# Nanobody side chains against an AlpA family phage regulatory protein

The target was an AlpA family phage regulatory protein from Variovorax paradoxus: MQAARLLQEALTLLCSDSTLPLAQTIRRAPDRLLRLPEVERLTGLRRSAIYEQMRKGIFPRSVKAGQRTTAWPESAVQSWIAERMNERTT

The starting nanobody, numbered sequentially along its chain: QVQLQESGGGLVQAGGSLRLSCAASGTTDNIHWMGWYRQAPGKEREFVAAINIYGSTIYADSVKGRFTISRDNAKNTVYLQMNSLKPEDTAVYYCAVFEVDEATGRFLRYWGQGTQVTVSS

Predicted structure:
Amino acid sequence: MQAARLLQEALTLLCSDSTLPLAQTIRRAPDRLLRLPEVERLTGLRRSAIYEQMRKGIFPRSVKAGQRTTAWPESAVQSWIAERMNERTT
Amino acid sequence: QVQLQESGGGLVQAGGSLRLSCAASGTTDNIHWMGWYRQAPGKEREFVAAINIYGSTIYADSVKGRFTISRDNAKNTVYLQMNSLKPEDTAVYYCAVFEVDEATGRFLRYWGQGTQVTVSS
Repeated sequence: MQAARLLQEALTLLCSDSTLPLAQTIRRAPDRLLRLPEVERLTGLRRSAIYEQMRKGIFPRSVKAGQRTTAWPESAVQSWIAERMNERTT
Repeated sequence: QVQLQESGGGLVQAGGSLRLSCAASGTTDNIHWMGWYRQAPGKEREFVAAINIYGSTIYADSVKGRFTISRDNAKNTVYLQMNSLKPEDTAVYYCAVFEVDEATGRFLRYWGQGTQVTVSS
């Protein structure tokens, strides 16, 4: 059995056990959730462009990070950026 | 319009190091993303690394752990520290600055003239 599989199983178990903070139990870089200001800073897009590109299916969709909190997985935003930088251009 | 001046290329032995610099001029606005591409003879230009104004970085897999990108925002200058160089790193290295086209989500790229890096075995 691979160490990565064991780590995933431990993460799942620890998330079920509310006595441990998730960030402390998975220091192996779980996906961060970014709020809109962080997405603006990371991408360079303004708020209106982020939502427009989401509606067009071009930018990653947001998730709810709480009752009223919109967020984006950091890995999804980072992948979107990397794809744009690897696009063929003239 | 923005003008890019690259420097720091040259000839180096395998295992050696070089540091590239690129200064952007012709704009008063902060440049959000700056980066480096490279083109080896007979190959397409490929992404190497990029850094945004807040210090977030993206690296191509082929250079991770060997290359480090950094920037000086006051000078609109980006740097590429290249360590553990290999013959396959031989290419013309192009500085790039990016402008995001908000209508399409594409990154518009502006290129420098390039600086040659040659890694001898």

All structures and binding outcomes here were computed predictions, and none was measured in an experiment.

## Contacts from the three CDRs

The first mutant combined I58L in CDR2 with F98R and F107Y in CDR3, and was predicted to bind far more weakly than the starting design, the initial reference. Ile58 had rested on target Ile81, Phe98 on Met85, and Phe107 on Trp80, Arg84 and Met85. No reliable pose emerged. A charged arginine may have suited that greasy patch poorly, but no swap was isolated.

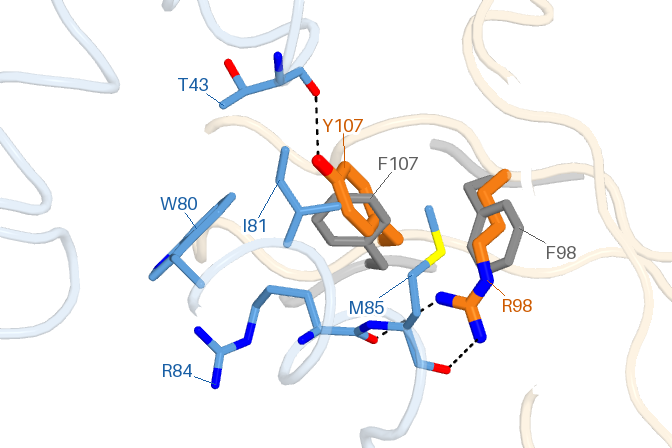
F107Y and F98R near target Thr43, Trp80, Ile81, Arg84 and Met85, with old side chains gray, new ones orange and target residues blue. These views use one predicted model apiece and draw its polar contacts as dashes; a bond that most other predictions lack is treated as absent in the text.

H32L in CDR1, with A103Y and G105S in CDR3, also gave much weaker predicted binding. His32 had hydrogen-bonded to the target backbone at Arg41 and Gly44, which leucine's side chain cannot do. The backbone of Ala103 had bonded to target Gln53 and Lys56, while Gly105 only grazed the surface. Without a trustworthy pose, the cause stayed open.

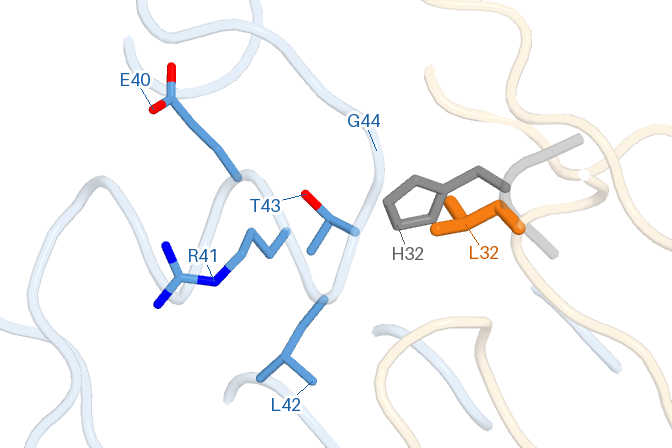
H32L beside target Arg41, Leu42, Thr43 and Gly44.

Pairing Y54L in CDR2 with R109Q in CDR3 weakened predicted binding sharply. Tyr54 had lain against target Arg41, and Arg109 had donated hydrogen bonds to the backbone of Met85 and Glu87. The mutant could not be placed with confidence; losing either the ring or arginine's reach might have mattered.

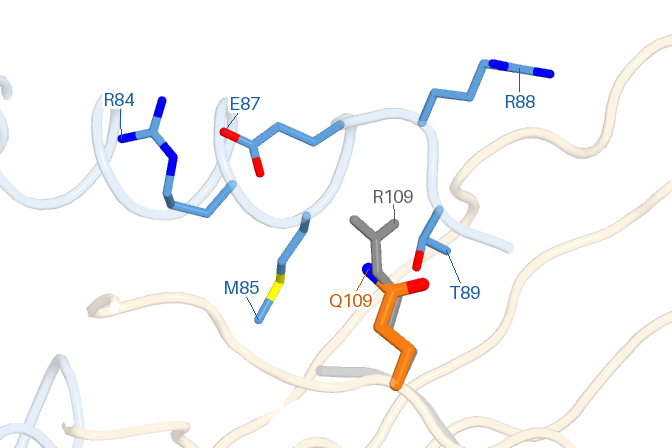
R109Q, overlaid on the reference pose, near target Met85, Glu87 and Thr89.

With F107Y alone, the nanobody was predicted to bind more tightly. The ring stayed against target Trp80, Arg84 and Met85, and the new hydroxyl reached the backbone of Thr43, plausibly tying together separate helical stretches of the target. Binder Trp33 lost its own bond to Thr43, while His32 and Glu102 gained bonds to the backbone of target Leu42 and Arg46, respectively. This mutant became the reference, and the first mutant's other swaps now looked the likelier source of its trouble.

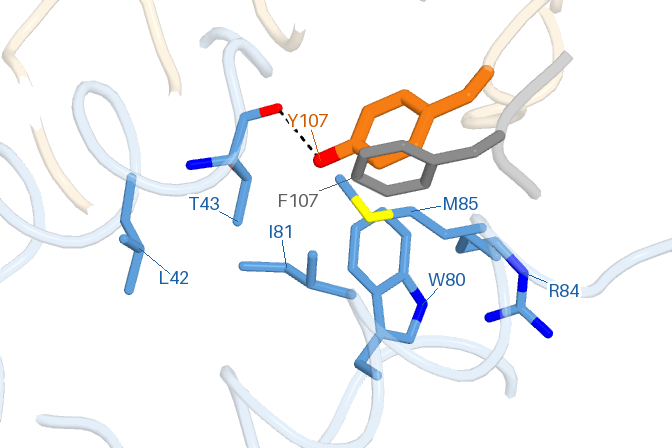
F107Y near target Thr43, Trp80, Arg84 and Met85, with the old binder overlaid on the new pose.

R109H, also made alone, was predicted to bind far more weakly. Histidine touched target Met85 and Thr89 but made none of arginine's backbone hydrogen bonds, and the bonds just gained by His32 and Glu102 disappeared. Those carbonyls at the end of the target helix probably called for a long, positively charged donor.

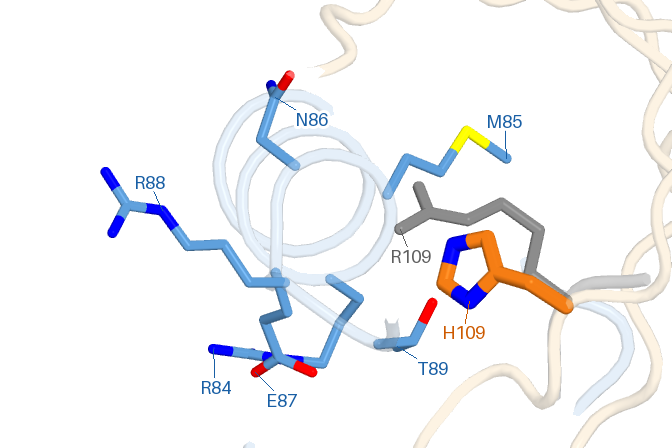
R109H beside target Met85, Glu87 and Thr89.

For W33V in CDR1, N52Y in CDR2 and E102D in CDR3, predicted binding fell steeply. Trp33 had spanned target Leu42, Ile81 and Met85, Asn52 had bonded to the backbone of Arg41 and Leu42, and Glu102 had engaged Arg46. No credible pose remained. Valine might have left a hollow, or tyrosine crowded a snug polar site.

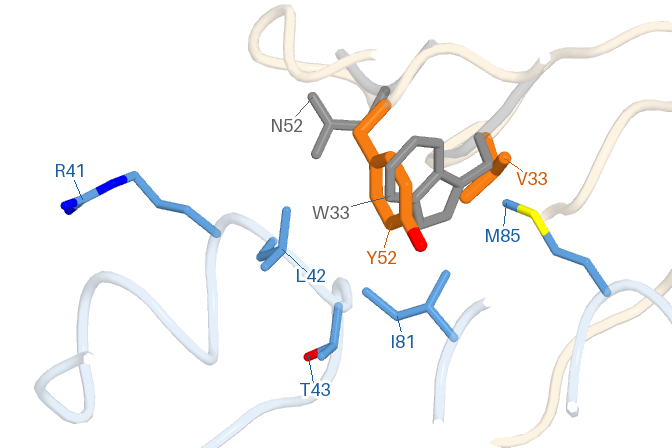
N52Y and W33V, overlaid on the reference pose, near target Arg41, Leu42, Ile81 and Met85.

A mutant carrying N52R, F98H and Y107P was likewise predicted to bind much more weakly, and its placement was uncertain. It replaced the small donor at 52, made the ring on target Met85 more polar and removed the tyrosine linking Thr43 to Trp80. Proline could also have distorted CDR3.

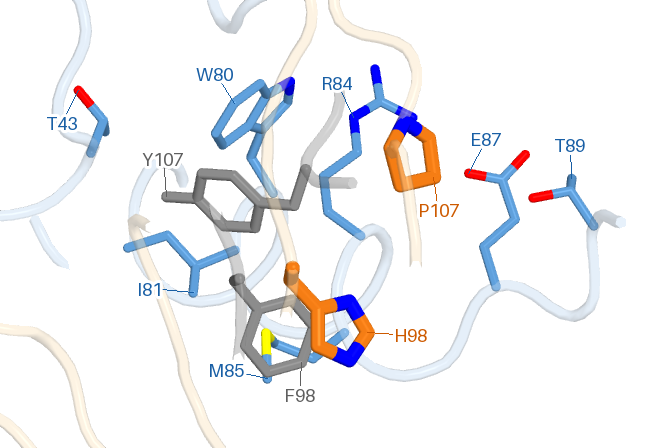
Y107P and F98H near target Thr43, Trp80, Arg84 and Met85.

## Around target Met85 and the Arg41 to Arg46 stretch

I58L, F98Y and G105A together were predicted to bind more tightly. Leu58 sat on target Met85, as Ile58 had in the reference. Tyr98 kept its ring on that methionine and added a hydrogen bond to its backbone, although binder Tyr37 lost its bond there and Phe47 lost contact. The methyl of Ala105 settled against target Leu45 and Gln53, which glycine had hardly reached.

Either the hydroxyl or the methyl could have helped, and all three swaps entered the reference. With Leu58 tolerated here, F98R became the main suspect in the first mutant.

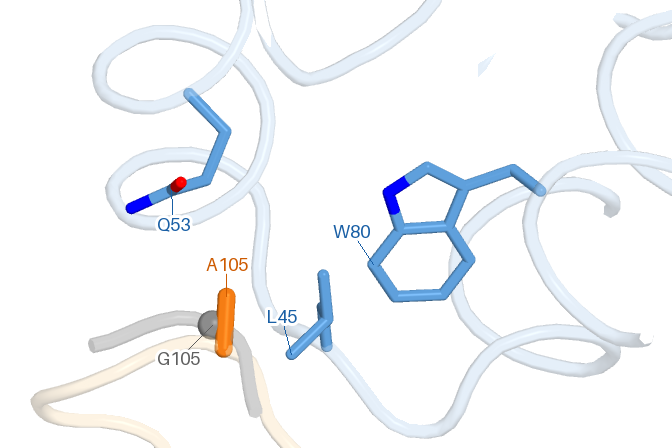
G105A against target Leu45, Gln53 and Trp80.

Combining H32A with Y54W led to far weaker predicted binding and no dependable pose. His32 had covered target Leu42, Thr43 and Gly44 and bonded to the backbone along that stretch, and alanine was presumably too small to stand in. The bulkier ring at 54, beside target Arg41, could also have contributed.

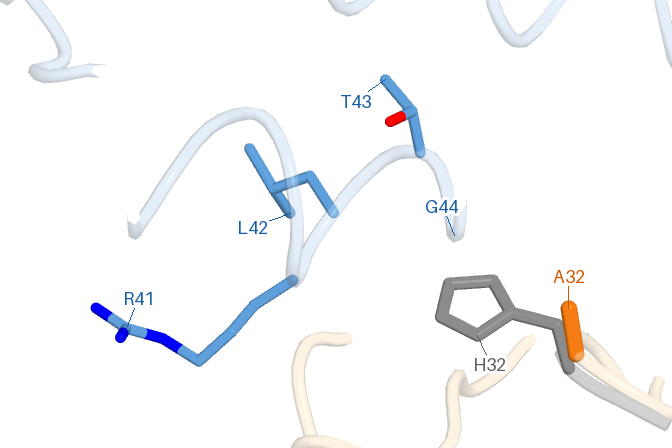
H32A, overlaid on the reference pose, beside target Arg41 through Gly44.

Y54W with Y107F was also predicted to bind much more weakly. This time there was a pose, with Trp54 on target Arg41 just as tyrosine had been, which cast more suspicion on H32A in the preceding mutant. Phe107 lay on target Trp80, Ile81, Arg84 and Met85 but could not bond to Thr43, the clearest chemical loss.

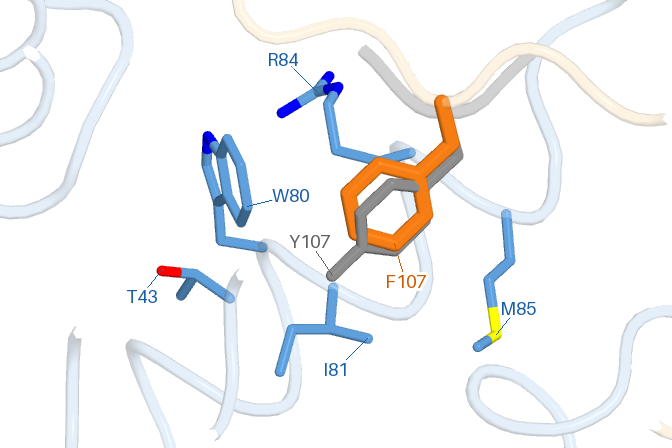
Y107F near target Thr43, Trp80, Arg84 and Met85, with the old binder overlaid on the new pose.

When E102D accompanied Y107F, predicted binding again dropped a long way. Asp102 kept the backbone bond to target Arg46 and added a salt bridge with it. However, the pose shifted, the link from 107 to Thr43 vanished, and binder Arg106 lost its salt bridge to target Glu87. The new charge pair apparently could not compensate.

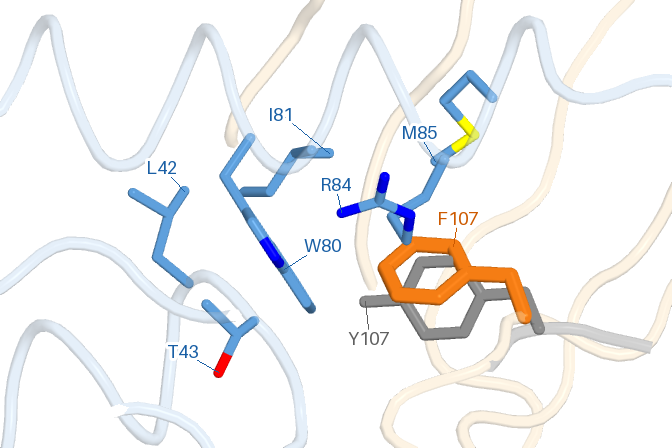
Y107F among target Thr43, Trp80, Arg84 and Met85.

## CDR3 and the target's charged residues

S56K in CDR2, together with R106E and Y107D, was predicted to bind far more weakly. Ser56 had only brushed target Leu42. The CDR3 swaps put an acid where Arg106 had paired with target Glu87, and another in place of the ring on Met85. Repulsion and lost packing were plausible, though no convincing pose was available to show them.

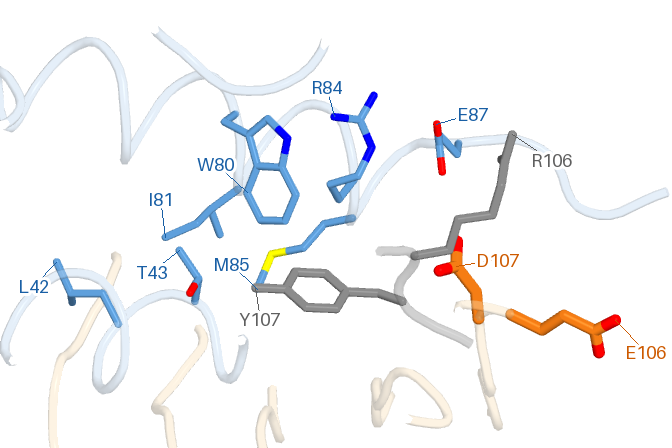
Y107D and R106E, overlaid on the reference pose, near target Thr43, Arg84, Met85 and Glu87.

Much weaker binding was also predicted for E102I, R106K and Y107S, again without a settled pose. Lysine preserved the charge facing target Glu87, but isoleucine removed the acid beside Arg46. Serine offered a hydroxyl, yet was probably too short to reach Thr43 or cover Met85 as Tyr107 had.

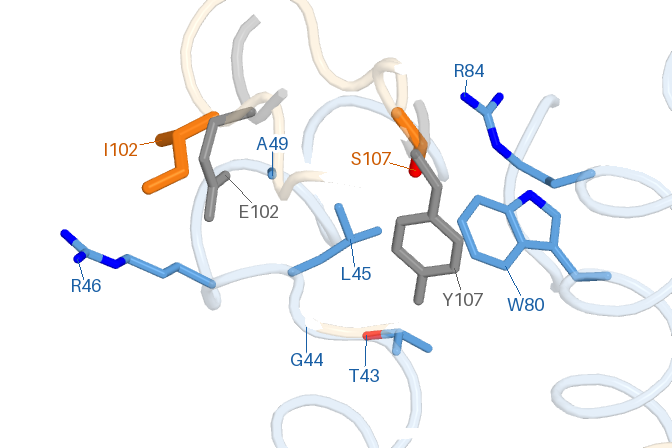
E102I and Y107S near target Thr43, Arg46, Trp80 and Arg84.

The mutant with Y54F, E102D and Y107L was predicted to bind far more weakly too. Phe54 still lay on target Arg41, and Asp102 again formed a salt bridge with Arg46. Leu107, however, touched only Arg84, giving up Thr43 and Met85, and binder His32 lost its bonds to Leu42 and Gly44. An aliphatic side chain seemed a poor substitute at 107, although it was not tested alone.

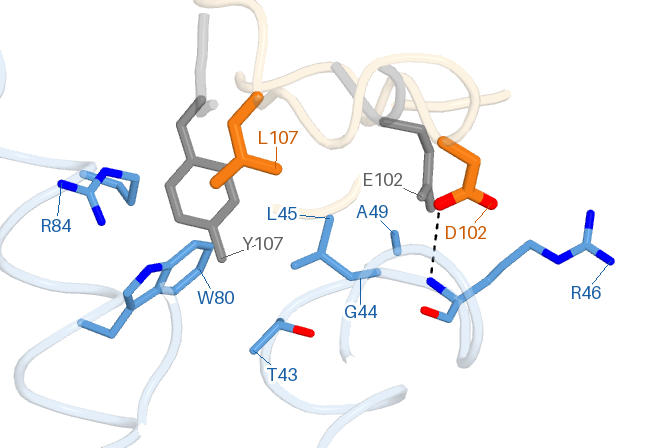
Y107L and E102D near target Thr43, Arg46, Trp80 and Arg84.

## Facing target Leu42 and Thr43

H32F with S56P was predicted to bind more tightly. Phe32 covered target Leu42, Thr43 and Gly44 without any of histidine's hydrogen bonds, and Pro56 rested on Leu42, which serine had scarcely met. Those bonds were therefore dispensable in this pairing. Since the mutants containing Leu32 or Ala32 had fared badly, a flat ring may have mattered more, though proline's packing could equally have supplied the gain. Both swaps joined the reference.

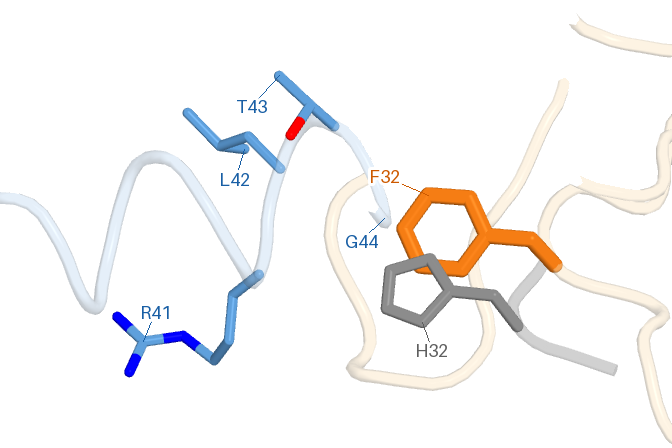
H32F against target Arg41, Leu42, Thr43 and Gly44.

Made alone on this reference, Y107F was predicted to bind far more weakly. Phenylalanine kept tyrosine's packing on target Trp80, Ile81, Arg84 and Met85, but the bond to the Thr43 backbone was gone, and small contact gains elsewhere did not make up for it. This isolated the hydroxyl, whose removal could also have explained the earlier mutants containing Y107F.

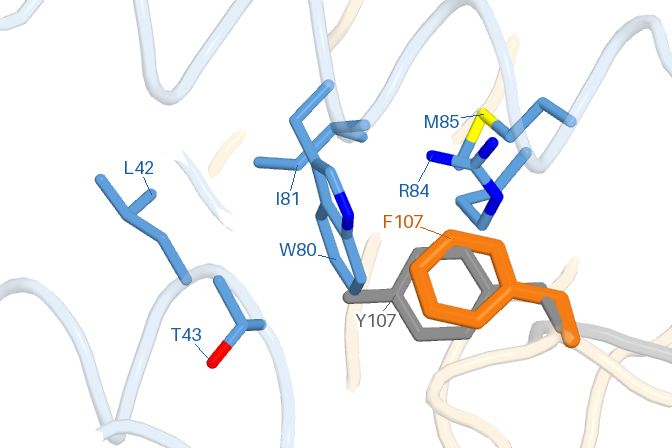
Y107F beside target Thr43, Trp80, Ile81, Arg84 and Met85.

## What the predictions favored at this target

The best design carried H32F, S56P, I58L, F98Y, G105A and F107Y. It had a confidently modelled interface and was predicted to bind far more tightly than the starting nanobody.

Its sequence: QVQLQESGGGLVQAGGSLRLSCAASGTTDNIFWMGWYRQAPGKEREFVAAINIYGPTLYADSVKGRFTISRDNAKNTVYLQMNSLKPEDTAVYYCAVYEVDEATARYLRYWGQGTQVTVSS

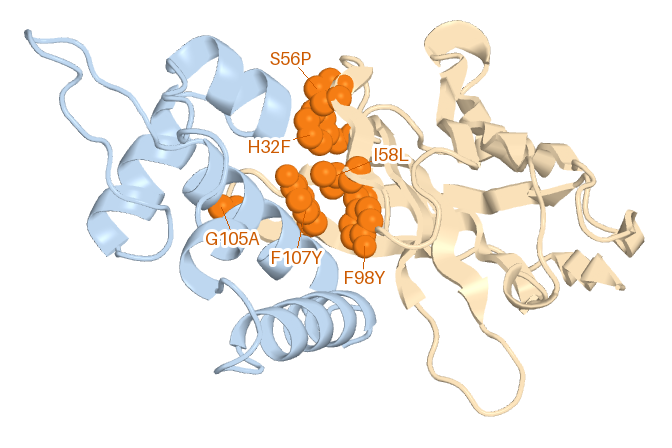
The whole final complex, with the target pale blue, the binder pale orange and side chains that differ from the start as orange spheres.

The predictions favored side chains that covered the target's hydrophobic patch while hydrogen-bonding to its backbone. Single swaps gave the firmest evidence: tyrosine at binder position 107, lying on target Trp80, Ile81, Arg84 and Met85 and bonding to Thr43, and arginine at 109, reaching the Met85 backbone.

Support for the rest came from grouped swaps and modelled contacts. Binder Trp33, Leu58 and Tyr98 surrounded target Met85. Phe32 and Pro56 gave nonpolar cover to target Leu42, and a small Ala105 fitted against Leu45 and Gln53. Asn52 supplied a compact donor and Tyr54 a ring at target Arg41, while Glu102 met target Arg46 and Arg106 paired with Glu87.

The predictions argued most clearly against removing the hydroxyl at 107 or replacing Arg109 with histidine. More tentatively, they disfavored charges against target Met85, nonaromatic residues at binder positions 32 and 33, bulk at 52, and an acid facing target Glu87. An added salt bridge to target Arg46 never rescued a mutant that had lost Tyr107.